# Minibinder design review: a conserved domain protein from Streptococcus

Target sequence: MRLFLLLLGITAIKWLSNKKIKLWKSLYYTNKIRRFAYTTSEKPLNIGQEKIPYSVADKRLANRSLLSLTVECEEDKIITSIKLPANHKAMKMVKELLPDIKNHLTELDPAYSFNDFTLESYRVYQAIGTRTK

Starting binder: SEKEKKEIEKEAKKLLKILKKLYEGKYVDKLAVVAVLIIAAKNPSKKTIKKILKKAENLEKAAKKFKKDDSDENFDKLYEAIFGFEEELIEAMQ

This is the structural model for those sequences.
């Protein structure tokens, strides 16, 4: 009887600690990935060789959409989501960042392997990380 | 002390008021909201609440400036204020 209660207590403490760690990790990865995405978006115009570059307004819409970038850590997977802007040029700017964002997620947590961002619902793209080992 | 507990409660209520405005404006997401609620439920120190509240106030100020003047400089300041608020929450949850 007392051994059973001890095991229940240990299990409850472990469960609460795991939930808190997942939340903390989600907040930490979200902060890091948003900072990466924003810093990367501030560089882009060296590759913009077009006569009609992205406007300031298009860039602002793209950068605002980066605030929707979130990382949610679950027991066996990490879900990264972003809602792209409706504006076509701003959407293209964010899509061009998605491979870099995916690669940086792997750097943040090398125990996980992320698929490419794919459309999950109207303008919502997701990359799902699963444990590799 | 009773006075310190009343001060913390007052500051926490102010923080939650600002947080609601920031969430409605889409400057913070549900992760930040849940983080603040968990921190508040754990009887935080006066120092912890004041640090978070200061960052929330700075973020509200940056958001108001950005709404009035949609410039690259004001957006950069807004983003930095968001990062700083999130980093304070991350630290407080350790």
């Amino acid at each position: 009887m007392r051994l059973f209660l001890l095991l229940l207590g240990i299990t409850a403490i472990k469960w609460l600690s795991n939930k808190k760690i997942k939340l903390w990790k989600s907040l930490y990865y979200t902060n890091k990935i948003r900072r990466f995405a924003y810093t990367t978006s501030e560089k882009p115009l060296n590759i913009g060789q077009e006569k009609i570059p992205y406007s300031v307004a298009d860039k602002r819409l793209a950068n605002r959409s980066l605030l929707s970038l979130t990382v949610e850590c679950e027991e066996d997977k990490i879900i990264t989501s972003i809602k792209l802007p409706a504006n076509h040029k701003a959407m293209k700017m964010v899509k061009e960042l998605l491979p870099d964002i995916k690669n940086h997620l792997t750097e943040l947590d090398p125990a996980y392997s992320f698929n490419d961002f794919t459309l999950e619902s109207y303008r919502v793209y997701q990359a799902i990380g699963t444990r590799t080992k | 002390s009773e006075k310190e507990k009343k001060e913390i409660e007052k500051e926490a209520k102010k923080l939650l008021k600002i947080l609601k405005k920031l969430y409605e404006g889409k400057y913070v997401d549900k992760l930040a909201v849940v983080a603040v609620l968990i921190i508040a439920a754990k009887n935080p120190s006066k120092k912890t609440i004041k640090k978070i509240l200061k960052k929330a106030e700075n973020l509200e100020k940056a958001a108001k400036k950005f709404k009035k003047d949609d410039s690259d400089e004001n957006f950069d300041k807004l983003y930095e204020a968001i990062f700083g608020f999130e980093e304070e929450l991350i630290e407080a949850m350790q």

Every structure and outcome here was computed rather than measured, with each effect judged by comparing predicted complexes.

## L31I

The binder bearing L31I was predicted to hold the target about as well as the starting design, which remained the template. Leu31, in binder helix 2, lay against target Ser26. Isoleucine, equally large and nonpolar, kept that contact and reached Leu27, while binder Phe83 lost touch with target Tyr38.

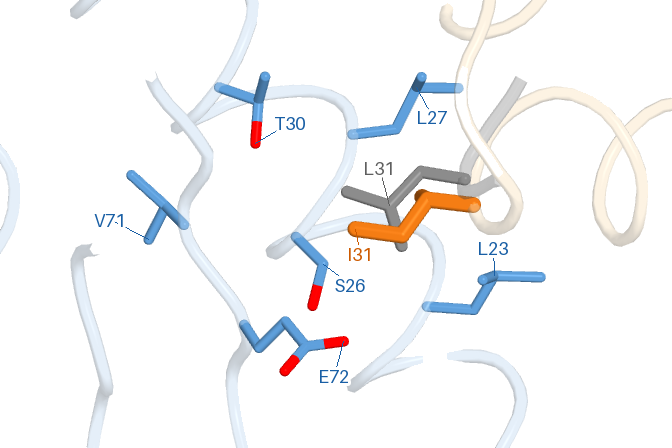
L31I near target Ser26 and Leu27, with the old side chain gray, the new one orange and target residues blue. Only one of the repeated predictions is pictured each time, with dashes for its possible hydrogen bonds; the text follows the consensus of the predictions, so the two can differ.

## A35L and E86D

In the modelled complex, the A35L/E86D variant bound far less favorably than the template. In helix 4, the shorter Asp86 lost glutamate's hydrogen bond to target Asn31 and salt bridge to Arg34. In helix 2, Ala35 had grazed target Leu23 and Leu27, but leucine found no stable partner. The binder shifted, losing contacts from its Asp29, Leu31 and Val34. Either mutation could have been responsible.

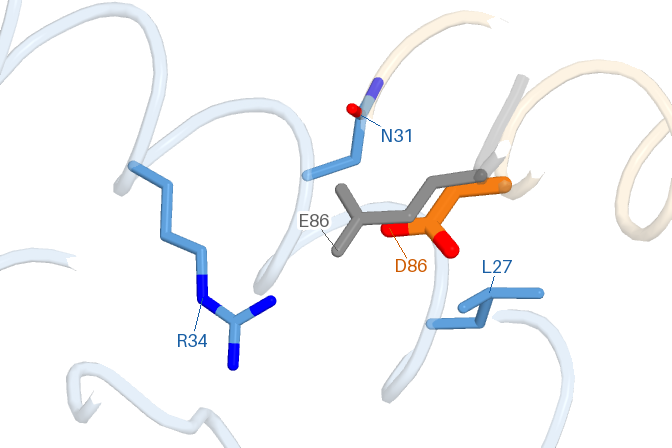
E86D beside target Leu27, Asn31 and Arg34.

## V34E

V34E was predicted to enhance affinity, and this design became the template. Like valine, the new glutamate in helix 2 rested on target Leu23. Binder Leu31 gained contact with target Leu23, and binder Phe75 with target Leu67, although binder Asp70 lost its bonds to target Arg60. This mixed exchange did not clearly explain the gain.

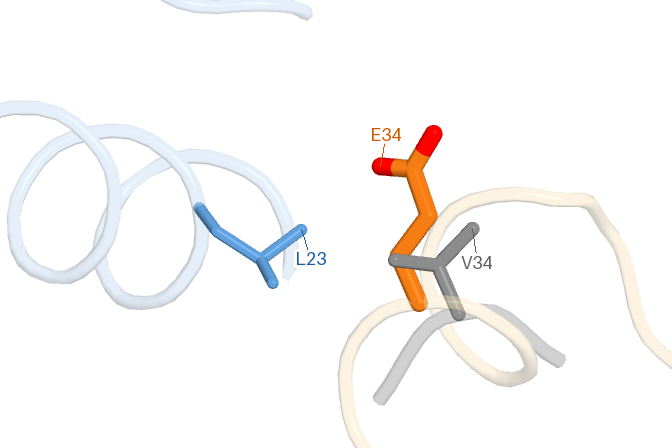
V34E beside target Leu23.

## E80R and E86K

With E80R and E86K, predicted affinity sank below the template's. Position 80 in helix 4 had little target contact before or after. Lys86 gave up the bonds to target Asn31 and Arg34 and put a positive charge beside that arginine. Repulsion was a plausible cause, though neither mutation was tested alone.

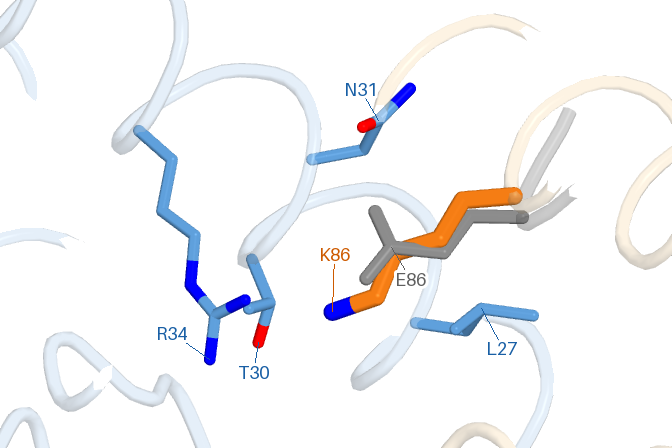
E86K near target Leu27, Asn31 and Arg34.

## A35R

The binder bearing A35R was predicted to stick far worse than the template. It could not be placed reliably on the target, so its contacts were unknown. Ala35 had only brushed target Leu23 and Leu27, and a long, charged side chain probably fitted poorly beside those leucines.

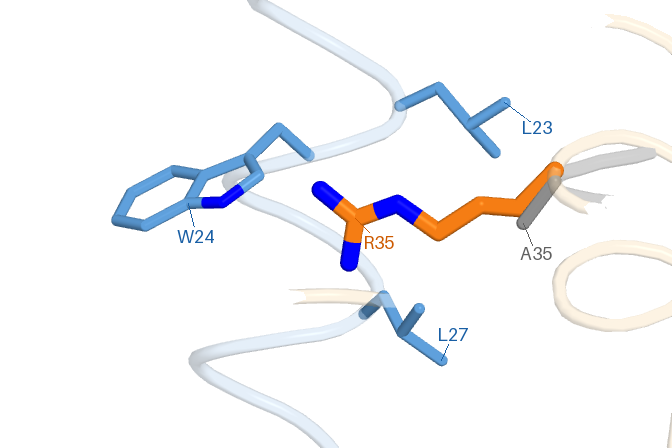
A35R laid onto the template's pose, near target Leu23, Trp24 and Leu27.

## L31T and Y79E

When modelled with the target, the L31T/Y79E variant bound about as favorably as the template. Thr31 preserved the contacts with target Leu23, Ser26 and Leu27. In helix 4, Glu79 still leaned on target Tyr38 and formed a hydrogen bond to it, perhaps offsetting the loss of tyrosine's bonds to the target backbone at Arg34 and Arg35.

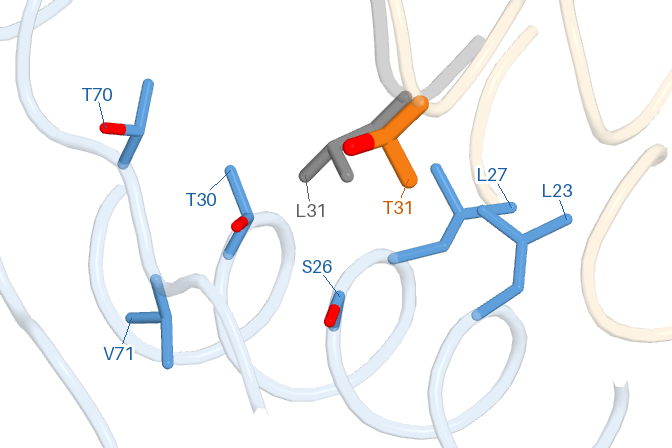
L31T among target Leu23, Ser26 and Leu27.

## E34A and D72S

Together, E34A and D72S were computed to be roughly neutral for affinity. Ala34 still touched target Leu23. Ser72, in helix 4, lost aspartate's salt bridge to target Arg60, but the binder's nearby Asp70 picked up that arginine and may have compensated.

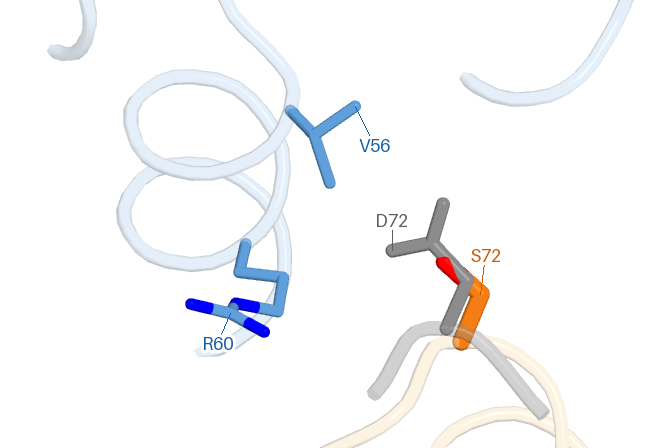
D72S near target Val56 and Arg60.

## E86T

The E86T variant's expected affinity stayed about level with the template's. Threonine rested against target Asn31 without glutamate's hydrogen bond to it or salt bridge to Arg34. Those bonds therefore seemed dispensable, suggesting that the earlier paired designs at this position had suffered from something beyond their loss.

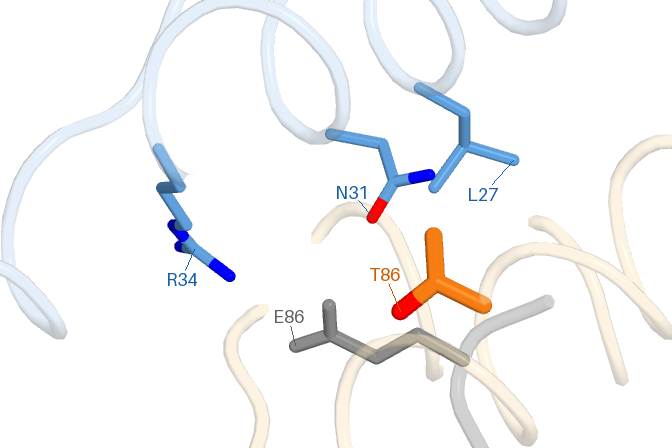
E86T beside target Leu27, Asn31 and Arg34.

## D29E and E87D

The binder carrying D29E and E87D was predicted to hold the target far more weakly than the template. Asp87, in helix 4, kept the salt bridge to target Arg35, whereas the lengthened loop residue Glu29 lost the one to target Arg34. The binder moved, and its Leu31 left target Leu23, Ser26 and Leu27. Both charges were conserved, so side-chain length at one or both sites probably mattered.

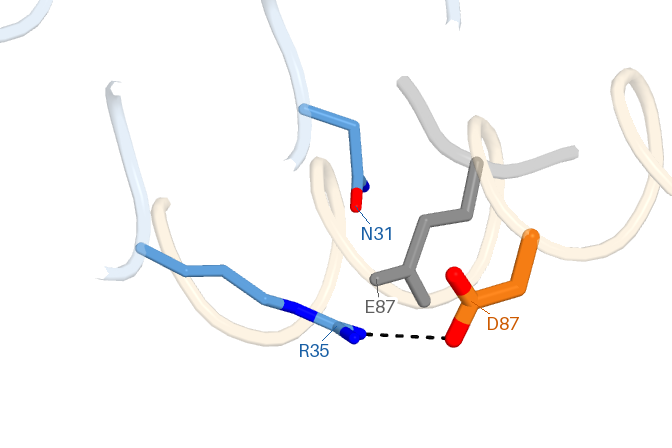
E87D beside target Asn31 and Arg35.

## I90A

In the computed complex, the I90A variant bound far less favorably than the template. Ile90, in helix 4, had nestled among target Trp24, Leu27, Tyr28 and Asn31. Alanine retained only the Leu27 contact and the backbone hydrogen bond to Trp24, and binder Glu86 lost its bond to target Asn31. A methyl group was apparently too small to fill this site.

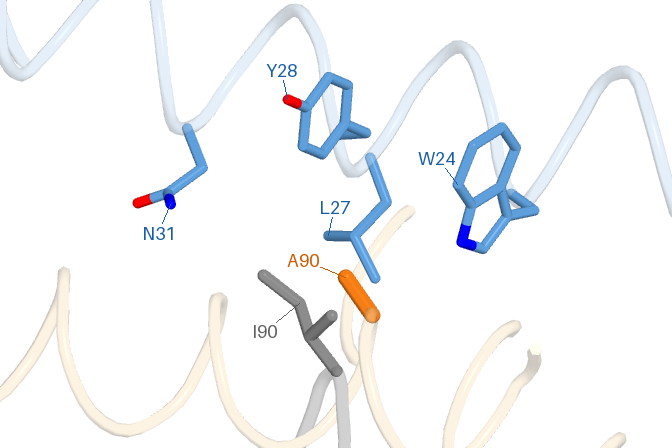
I90A among target Trp24, Leu27, Tyr28 and Asn31.

## D72K and Y79F

The D72K/Y79F pair was predicted to leave affinity essentially unchanged. Reversing the charge at binder position 72 exchanged a salt bridge with target Arg60 for one with target Glu42. Phe79, lacking the hydroxyl, lost the hydrogen bonds to the target backbone but lay against target Tyr38 and Leu67. New partners may have balanced the losses.

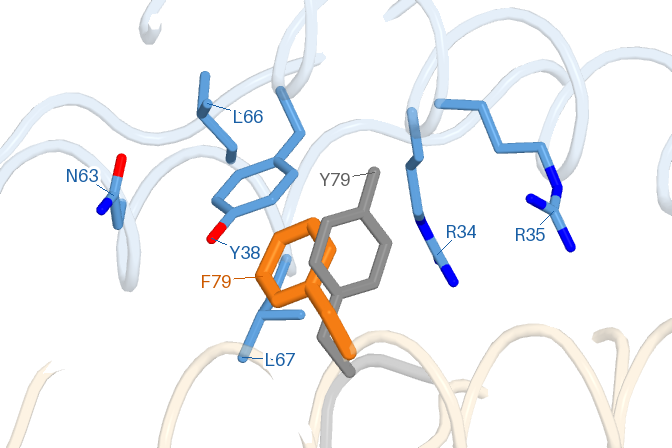
Y79F near target Arg34, Arg35, Tyr38 and Leu67.

## D76E and Q94M

With D76E and Q94M, modelled affinity remained close to the template's. In helix 4, Glu76 lost aspartate's hydrogen bond to target Tyr38 but also escaped the like charge of target Glu42, possibly an even trade. At the binder's C-terminus, methionine lay on target Trp24 as glutamine had.

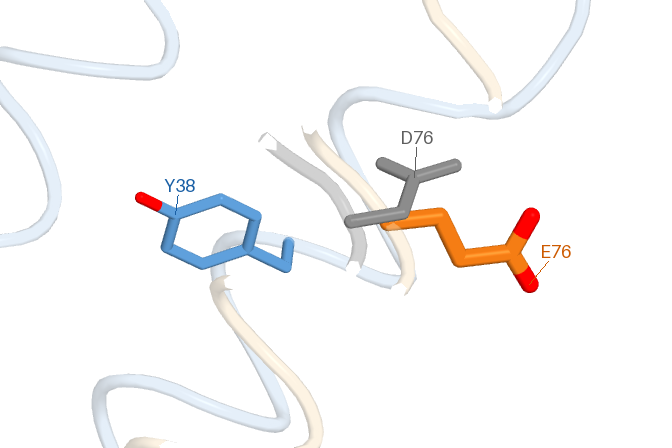
D76E beside target Tyr38.

## D29T and F83Y

The binder bearing D29T and F83Y was expected to stick about as well as the template. Thr29 gave up the salt bridge to target Arg34, so losing that bridge seemed insufficient to explain the D29E/E87D result. In helix 4, Tyr83 stayed against target Arg35 and touched Asn31 in place of Arg34.

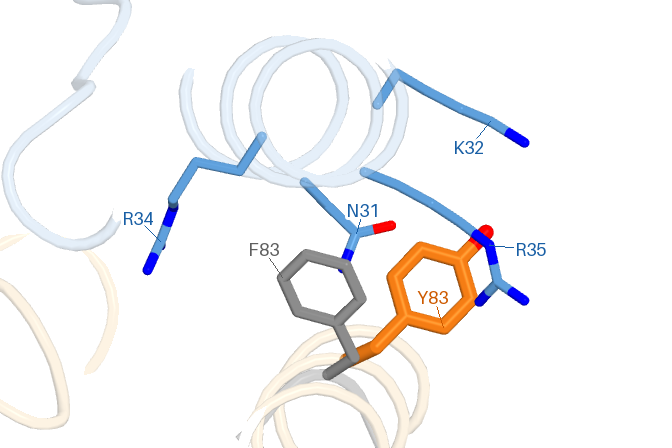
F83Y near target Asn31, Arg34 and Arg35.

## F66T and E87S

In the predicted complex, the F66T/E87S variant bound about as favorably as the template. Thr66, in helix 3, only skimmed target Arg64, where the phenyl ring had rested. Ser87 replaced the salt bridge to target Arg35 with a hydrogen bond, suggesting that a neutral polar partner could serve there.

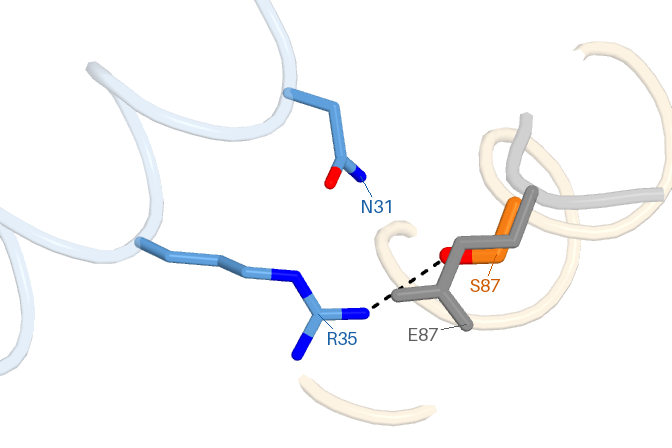
E87S beside target Asn31 and Arg35.

## L31M and K42E

L31M with K42E was computed to enhance affinity, and both joined V34E in the template. The long, flexible Met31 kept target Leu23, Ser26 and Leu27 and extended to Thr30 and Thr70. In a binder loop, Lys42 had faced the like charge of target Lys20, and glutamate turned that encounter into a salt bridge. Both changes were plausible contributors, but their effects were not separated.

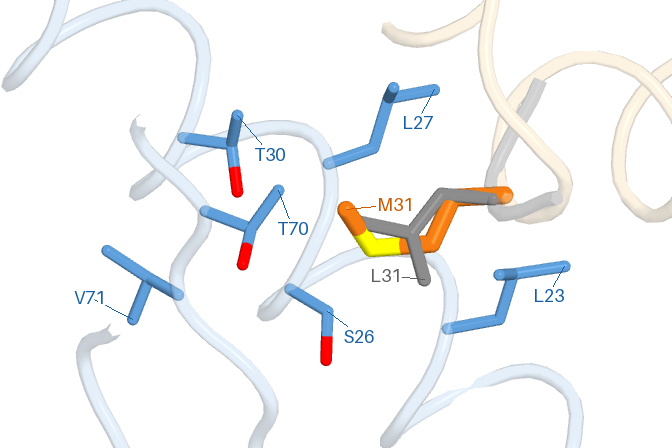
L31M among target Leu23, Ser26, Leu27, Thr30 and Thr70.

## I82F

The I82F variant's predicted affinity fell below the new template's. In helix 4, phenylalanine kept isoleucine's contact with target Leu67 and added Arg34. However, binder Met31 lost target Thr30, and binder Phe83 lost its backbone hydrogen bond to target Asn31. The bulkier ring may have disturbed the surrounding fit.

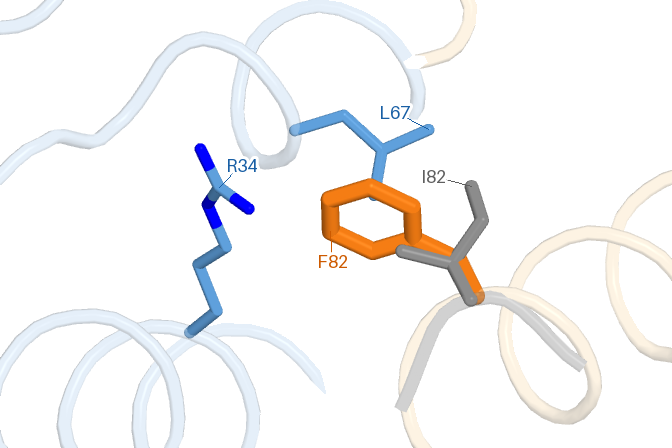
I82F beside target Arg34 and Leu67.

## I90N

The binder bearing I90N was predicted to hold on about as well as the template. Asparagine no longer touched target Asn31, but it still lay against Trp24, Leu27 and Tyr28 and added hydrogen bonds to the backbone of Trp24 and Tyr28. Set beside I90A, this suggested that filling the site mattered more than being strictly nonpolar.

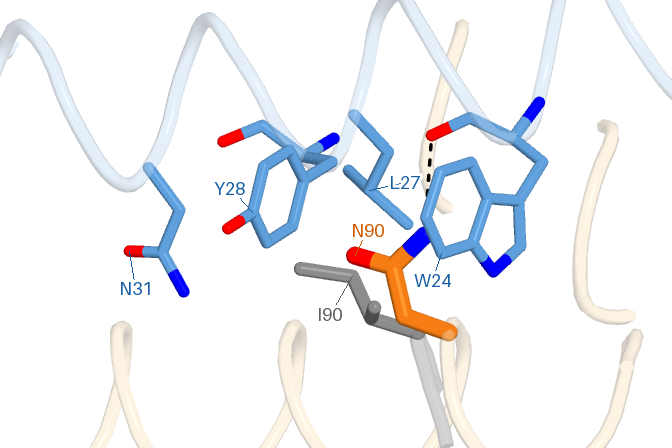
I90N among target Trp24, Leu27, Tyr28 and Asn31.

## Y79R and F83Y

In the modelled complex, the Y79R/F83Y variant bound more favorably than the template and replaced it. Arg79 kept the packing against target Tyr38 and Leu67, with a hydrogen bond to Tyr38 instead of the Leu67 backbone. Tyr83 retained only target Arg35, while binder Glu87 gained a bond to target Asn31. Binder Phe75 and Asp76 both let go of target Tyr38. F83Y had appeared in a neutral pair earlier, but with a different partner and template, so neither mutation could take sole credit.

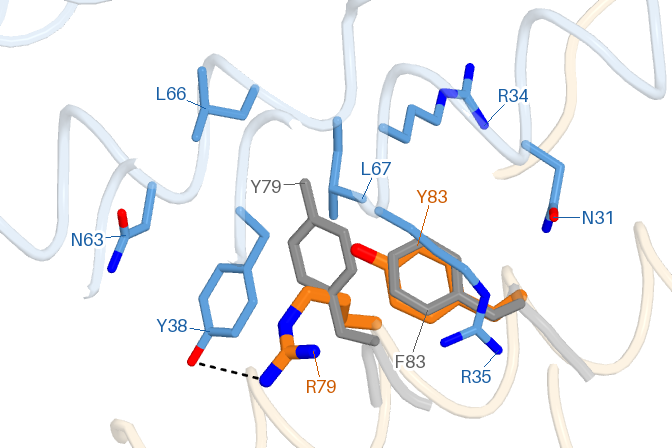
Y79R and F83Y near target Asn31, Arg35, Tyr38 and Leu67.

## F66A and E86L

F66A with E86L was predicted to be about neutral for affinity. Ala66 no longer reached target Arg64. Leu86 lay against target Asn31 but could form neither glutamate's hydrogen bond to it nor the salt bridge to Arg34. This agreed with the tolerance for threonine seen at both binder positions.

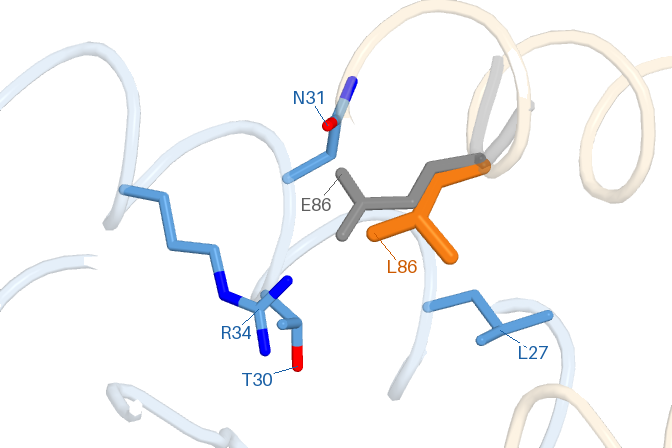
E86L near target Leu27, Asn31 and Arg34.

## The final design and what the target wants

The best design carried L31M, V34E, K42E, Y79R and F83Y, and was predicted to bind far better than the start, with a confidently modelled interface.

Final binder: SEKEKKEIEKEAKKLLKILKKLYEGKYVDKMAVEAVLIIAAENPSKKTIKKILKKAENLEKAAKKFKKDDSDENFDKLREAIYGFEEELIEAMQ

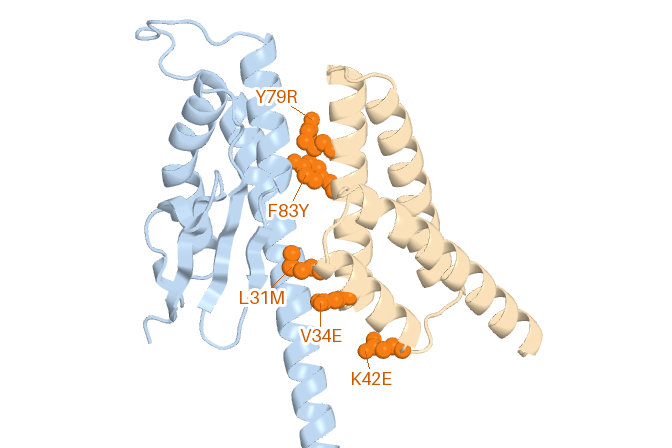
The final complex, with the target pale blue, the binder pale orange and side chains that differ from the start as orange spheres.

The predictions favored a binder that covered the target's Leu23, Trp24, Leu27 and Tyr28 patch with helices 2 and 4. Binder position 90 needed enough side chain to fill its site, with isoleucine or asparagine serving, and position 35 did best as alanine. Glutamate was preferred to valine at 34, although alanine was tolerated in a pair. Met31 was favored together with a binder Glu42 facing target Lys20, as was Arg79 on target Tyr38 and Leu67 together with Tyr83 on target Arg35.

Acidic binder residues at 29, 70, 72, 86 and 87 complemented the target's arginines, but several of those salt bridges could be given up individually, as could the ring at binder position 66. The predictions argued against alanine at 90, bulky residues at 35 and phenylalanine at 82. They also disfavored making 80 and 86 both positive, and combining D29E with E87D, even though that pair preserved every charge.